# Side-chain choices in a minibinder for a DUF2190 family protein

A site made of strands and loops poses a mixed chemical problem: a binder must cover nonpolar side chains while accommodating charges and satisfying hydrogen-bonding groups. Here the target was a DUF2190 family protein from Nocardioides, and the binder had 83 residues. All structures and outcomes were model predictions, so experiments might show something different.

Target sequence: MADYLPKYFRGPKPNITVGAGGITGGKLLEHDGTVTAAGSKTVIGVAGHDQVAGKAVTYFPLPGNVHRLMAGTGGVTAGDLVKADAAGNVVTATSGTDAAEAIIGTALTTATATNVAEILGK

Starting binder: DDYYYRLYSEYSSKYIKEVFKIFRRFIKEKGKIDKKEFNKYVEKELGDKVEVVGMIPDYDDPRYAYVFIYEKDNPAELYRFRK

A model of the two together, with the target as the first chain:
Amino acid sequence: MADYLPKYFRGPKPNITVGAGGITGGKLLEHDGTVTAAGSKTVIGVAGHDQVAGKAVTYFPLPGNVHRLMAGTGGVTAGDLVKADAAGNVVTATSGTDAAEAIIGTALTTATATNVAEILGK
Amino acid sequence: DDYYYRLYSEYSSKYIKEVFKIFRRFIKEKGKIDKKEFNKYVEKELGDKVEVVGMIPDYDDPRYAYVFIYEKDNPAELYRFRK
């Protein structure tokens, strides 16, 4: 998943310096340029390409975009709210259990684990 | 006319015109979107001055490709190149 483009995208494609561990295109990013922690409340977007720590990556913010994101353990079902997992993928979120800040979008399609779902970013 | 679009950045690569010329030659000679092979063309002409870090066909318009370009110590930039 080295090169990434959303299904639909508009608006800024900003940069961030990649943090420890590097990043792979198509994975969710933390505010500090690392791959997301599980249930992160500080997701900034999706990396557009691979990059090593200390160098800049272009990322696509969440709002206003339809992303193509790998589903993590348990998959996602169309209509689900989703949150980040620890590998930069998406998993089902539960309203009332997961913090509102951890909900990063809505699944538009169903995907089993390791398959790609279309996610409307929030 | 030949052209490309910078999709977002406050920085503009000083090599973008050269990379675009190389892109047009690459497409004419190879007829495909392949980041690894395109980067060999770029490296041959420009060395390590610029790296193509991503290359994706436009899903909606086969006349275009999206190209991510990185220069050391500068933002990586996304362009839409016309074949």

Each candidate was made from the current lead, the best design so far, and compared with it. Residues belong to the binder unless assigned to the target.

## Helix 2 and the interface margins

The first candidate, K35R with Y70W, was predicted to bind less tightly than the starting design. K35 in helix 2 had formed a salt bridge with target D3, and Y70 in strand 3 had rested against target K55. Both replacements were bulkier, but without a reliable pose neither could be singled out.

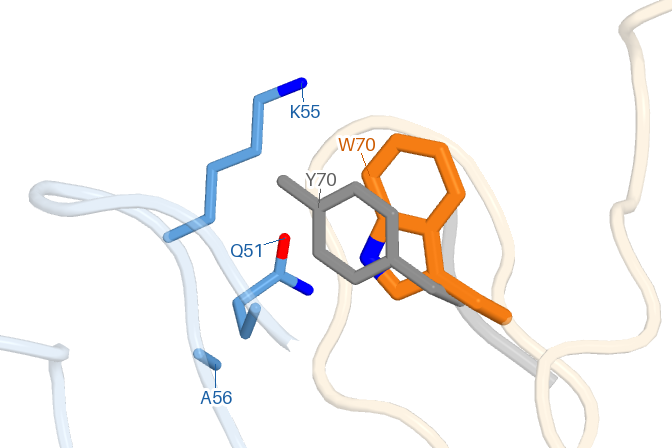
Y70W near target Q51, K55 and A56, with the old side chain gray, the new one orange and target residues blue. The close-ups each come from a single predicted structure, whose polar contacts are dashed; only those that persist from model to model count as bonds in the text.

Given E10D, the binder was expected to surpass the current lead. This loop position made no persistent target contact with either acid. Elsewhere, K35 and K36 met target M1, while Y8 left target P12. Any effect of the shorter side chain was presumably indirect. E10D was carried forward.

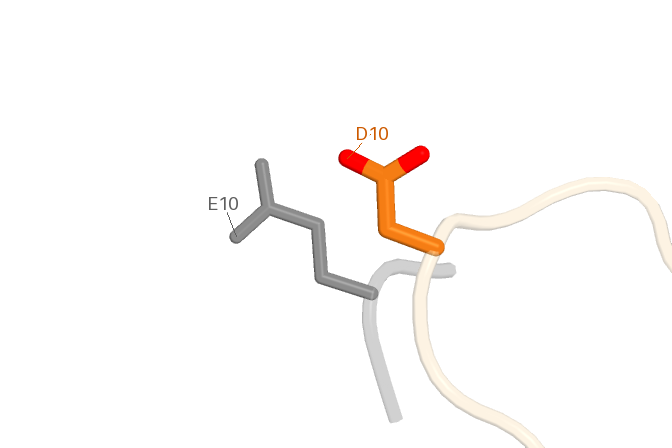
E10D, with no target residue close enough to draw.

For E77D in strand 4, the computed result was a loss of binding. Both acids only grazed target T58. L7 gained contact with target F9, and K35 and K36 left target M1. Aspartate generally suits strands less well than glutamate, which may have mattered.

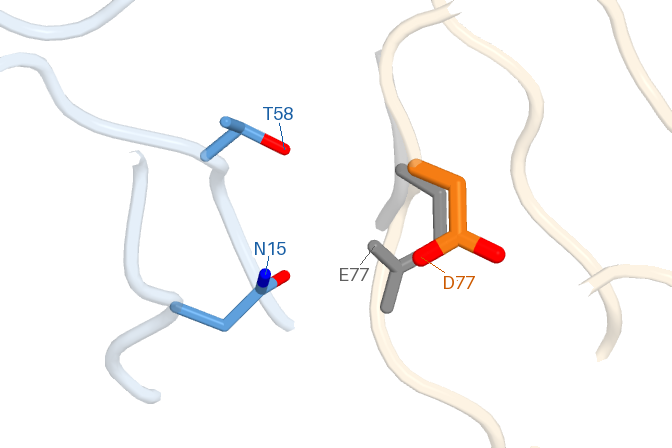
E77D near target N15 and T58.

## Strands 2 and 3

With F68M and K83V, predicted recognition of the target was far poorer. The F68 ring in strand 3 had lain against target G48, H49, T58 and F60, whereas the terminal K83 had no lasting contact. No dependable pose emerged to separate their effects.

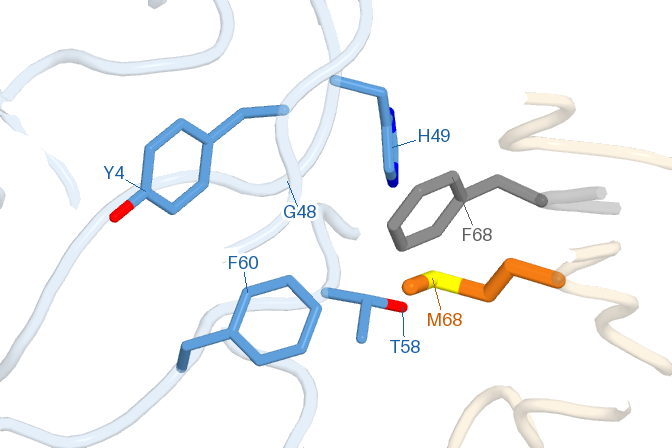
F68M near target Y4, G48, H49, T58 and F60.

F68M alone was predicted to bind less tightly than the current lead. Methionine retained target G48 and reached target L5, but gave up the ring's other partners. The binder shifted, and M55 lost its backbone hydrogen bond to target D3. A flexible chain apparently could not replace the broad, flat ring.

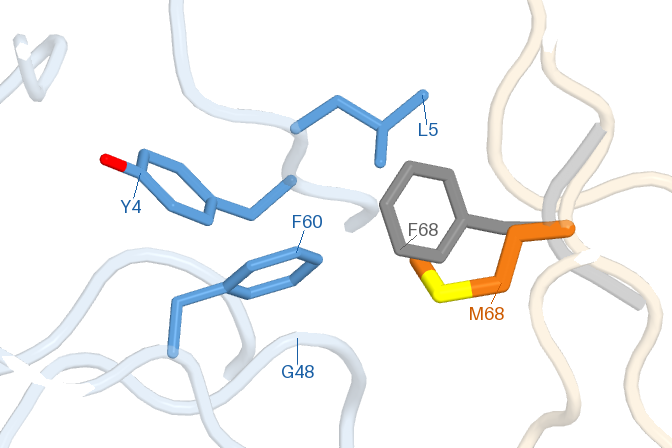
F68M near target Y4, L5, G48 and F60, with the old binder laid onto the new pose.

The Y70L candidate was expected to fall far short of the current lead. Tyrosine had covered target K55 and A56, while leucine merely brushed target Q51. An aromatic face can lie along the hydrocarbon portion of a lysine, and leucine probably lacked the reach and shape to do so here.

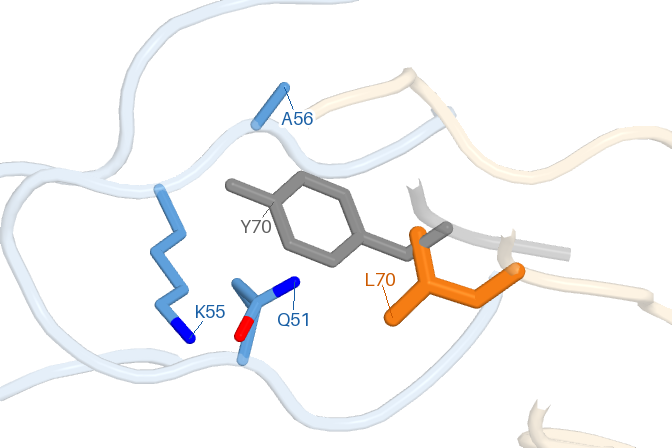
Y70L near target Q51, K55 and A56.

F68Y produced a large loss in computed binding. The ring was preserved, yet no trustworthy pose remained. The added hydroxyl may have crowded the patch around target H49 and F60, or been buried without a hydrogen-bonding partner.

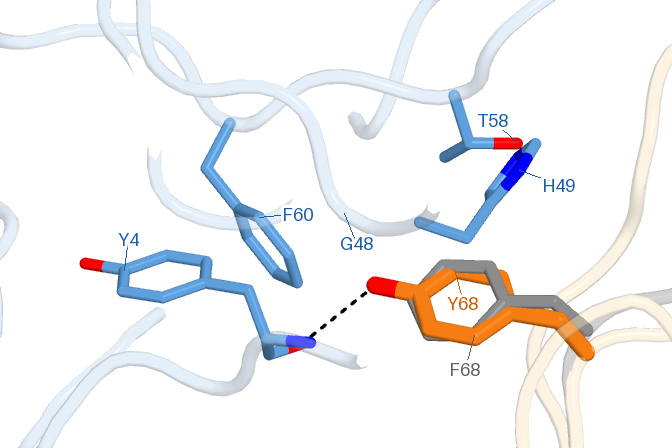
F68Y near target Y4, G48, H49, T58 and F60.

In the M55N candidate, modelled recognition was poorer. M55 in strand 2 had hydrogen-bonded through its backbone to target D3; asparagine only skimmed target L5, and the pose moved. Although any residue supplies a backbone, the side chain may have helped hold this one in position.

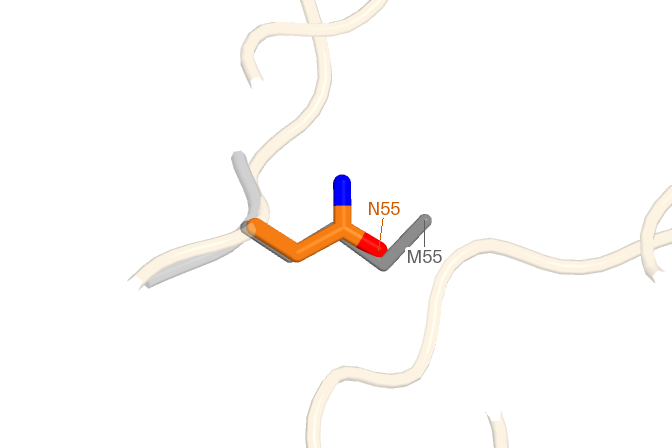
M55N, with the old binder laid onto the new pose and no target residue close enough to draw.

## Strand 4 and nearby positions

A76L was predicted to bind far less tightly than the current lead. A76 in strand 4 had made backbone hydrogen bonds to target N15 and T58, and with leucine the binder could not be placed reliably. Such bonds require close approach, which a larger side chain could obstruct.

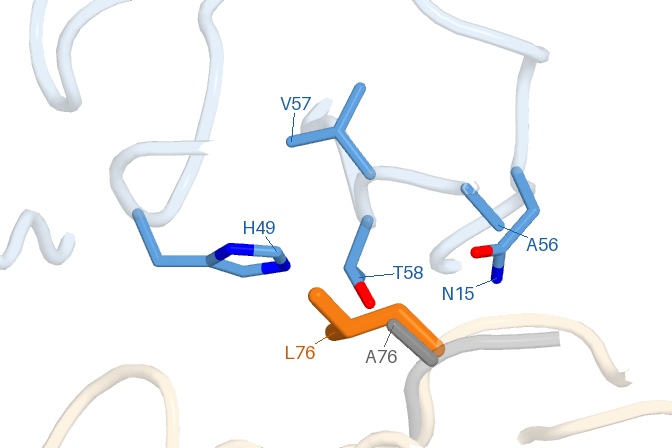
A76L near target N15, H49, A56, V57 and T58, with the variant laid onto the earlier pose.

Given A76W, the binder was expected to fall well below the current lead. Again no credible pose replaced the hydrogen-bonded arrangement. Aliphatic and aromatic replacements had fared alike, suggesting that size was the obstacle.

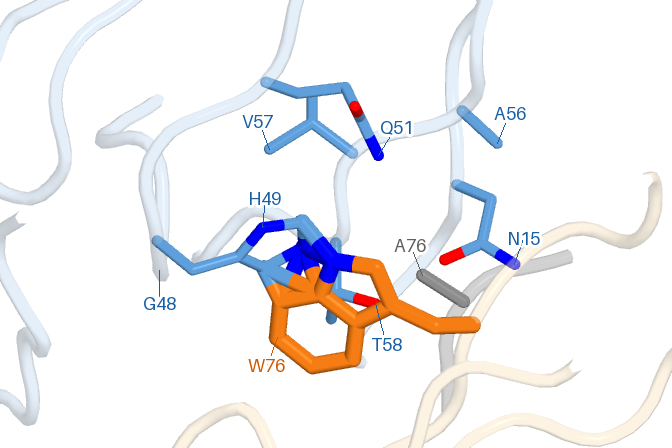
A76W near target N15, G48, H49, Q51, A56, V57 and T58.

For Y59H with F68H, the computed result was a large loss. Y59, in a loop, had leaned on target R68, and the pose was now uncertain. A smaller, polar ring might suit the F68 patch poorly, but the two substitutions were not separated.

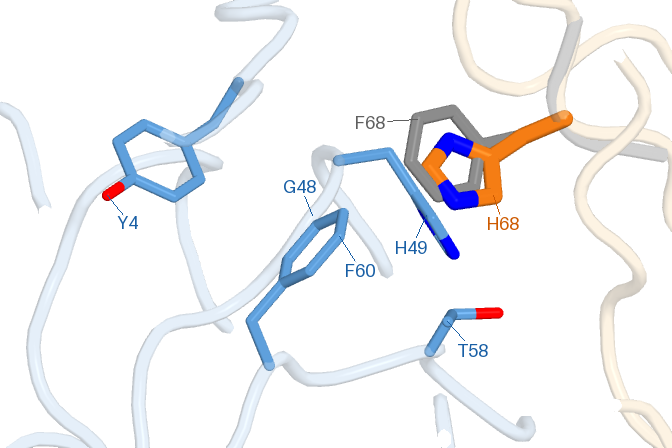
F68H near target Y4, G48, H49, T58 and F60.

With I56K and P75N, predicted recognition was better. In strand 2, lysine kept isoleucine's contacts with target D3 and L5 but lost target Y4. In strand 4, asparagine touched target N15 more lightly than proline had. Meanwhile, N74 settled against target K55 and hydrogen-bonded to the backbone of target A56, and Y8 formed a backbone hydrogen bond with target K13. Both substitutions passed into the current lead.

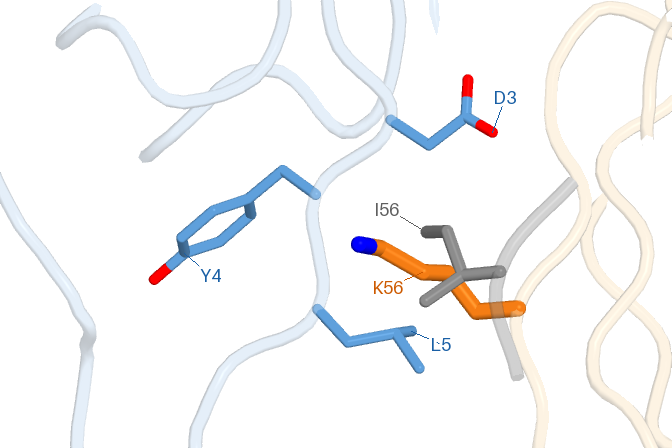
I56K near target D3, Y4 and L5.

The reversion K56I was predicted to bind more tightly still, and it was kept. Isoleucine regained target Y4, and K35 recovered its contact with target D3. A branched nonpolar group evidently suited this spot better than lysine, despite the nearby acid. This candidate also isolated P75N as the source of the preceding gain; removing proline's constraint may have let N74 approach the target.

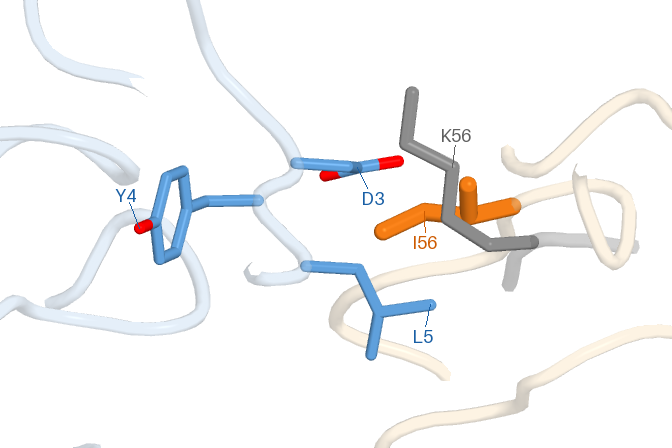
K56I near target D3, Y4 and L5.

## The rim and centre of the interface

Given D60E, the binder was expected to roughly equal the current lead. Neither acid at this loop position held a target contact, so the extra methylene probably had little to act on. D60 was retained.

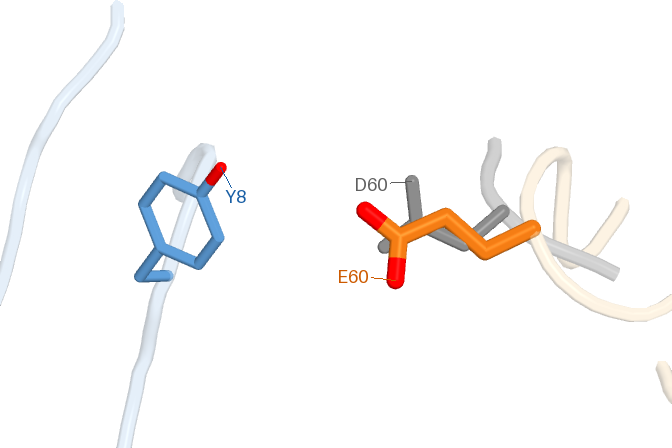
D60E near target Y8.

For E77Q, the computed result was approximate parity, and E77 stayed. Glutamine grazed target T58 just as glutamate had. Taken with E77D, this suggested that length or strand preference mattered more than charge.

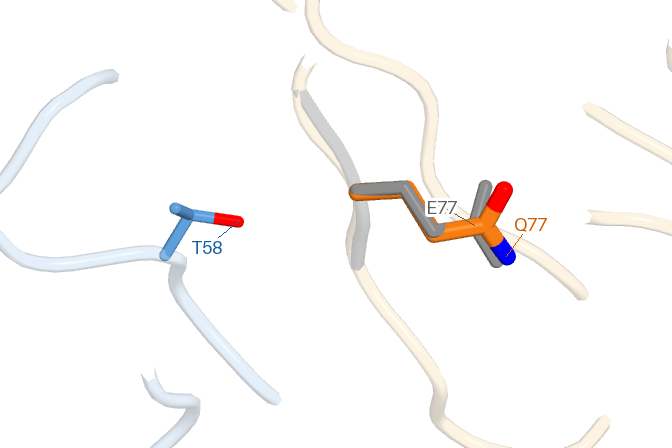
E77Q near target T58.

With F68M and Y70L together, modelled recognition was far poorer. The two rings had spanned target G48, H49, K55, A56, T58 and F60, and no reliable pose survived their removal. This agreed with the losses predicted for each substitution alone.

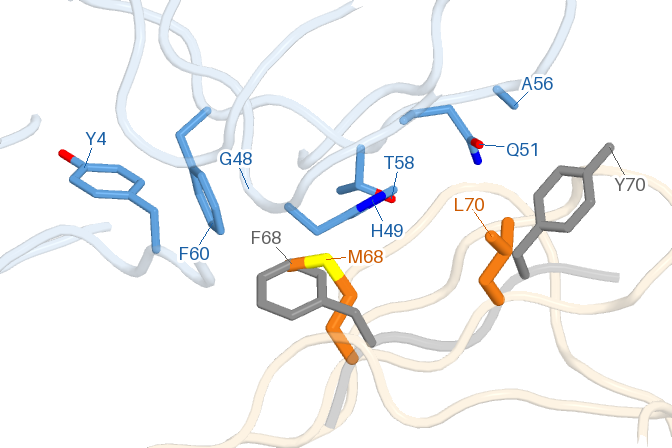
F68M and Y70L near target Y4, G48, H49, Q51, A56, T58 and F60.

## What the target asks of a binder

The best design carried E10D and P75N. It was predicted to bind far better than the start, with a confidently modelled interface.

Final binder: DDYYYRLYSDYSSKYIKEVFKIFRRFIKEKGKIDKKEFNKYVEKELGDKVEVVGMIPDYDDPRYAYVFIYEKDNNAELYRFRK

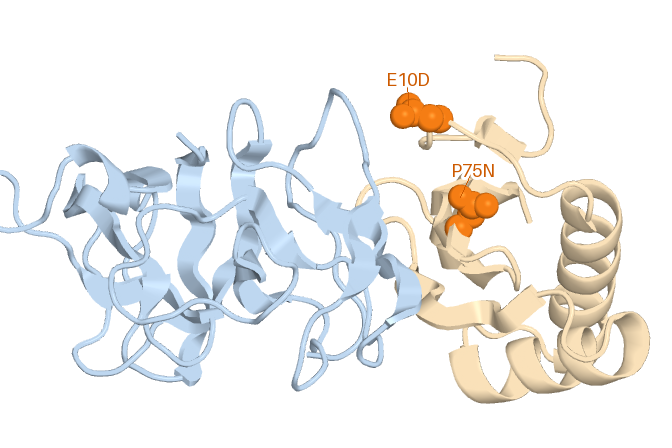
The final complex, with the target pale blue, the binder pale orange and side chains that differ from the start as orange spheres.

The predictions favored phenylalanine at 68 against target G48, H49, T58 and F60, and tyrosine at 70 over target K55 and A56. They favored a small residue at 76, where the backbone bonded to target N15 and T58, and asparagine over proline at 75, beside the hydrogen-bonding N74. Along the target's N-terminal loop, they preferred methionine at 55 and isoleucine at 56. Aspartate at 10 helped for reasons the contacts left unclear.

K35 supplied a salt bridge to target D3, and Y8, V53, Y66 and L78 completed the packing, although none was varied alone. Positions 60 and 77 tolerated conservative changes, apart from aspartate at 77. The predictions argued against bulk at 76, aliphatic replacements for the rings at 68 and 70, a hydroxyl at 68, and the polar replacements tried at 55 and 56.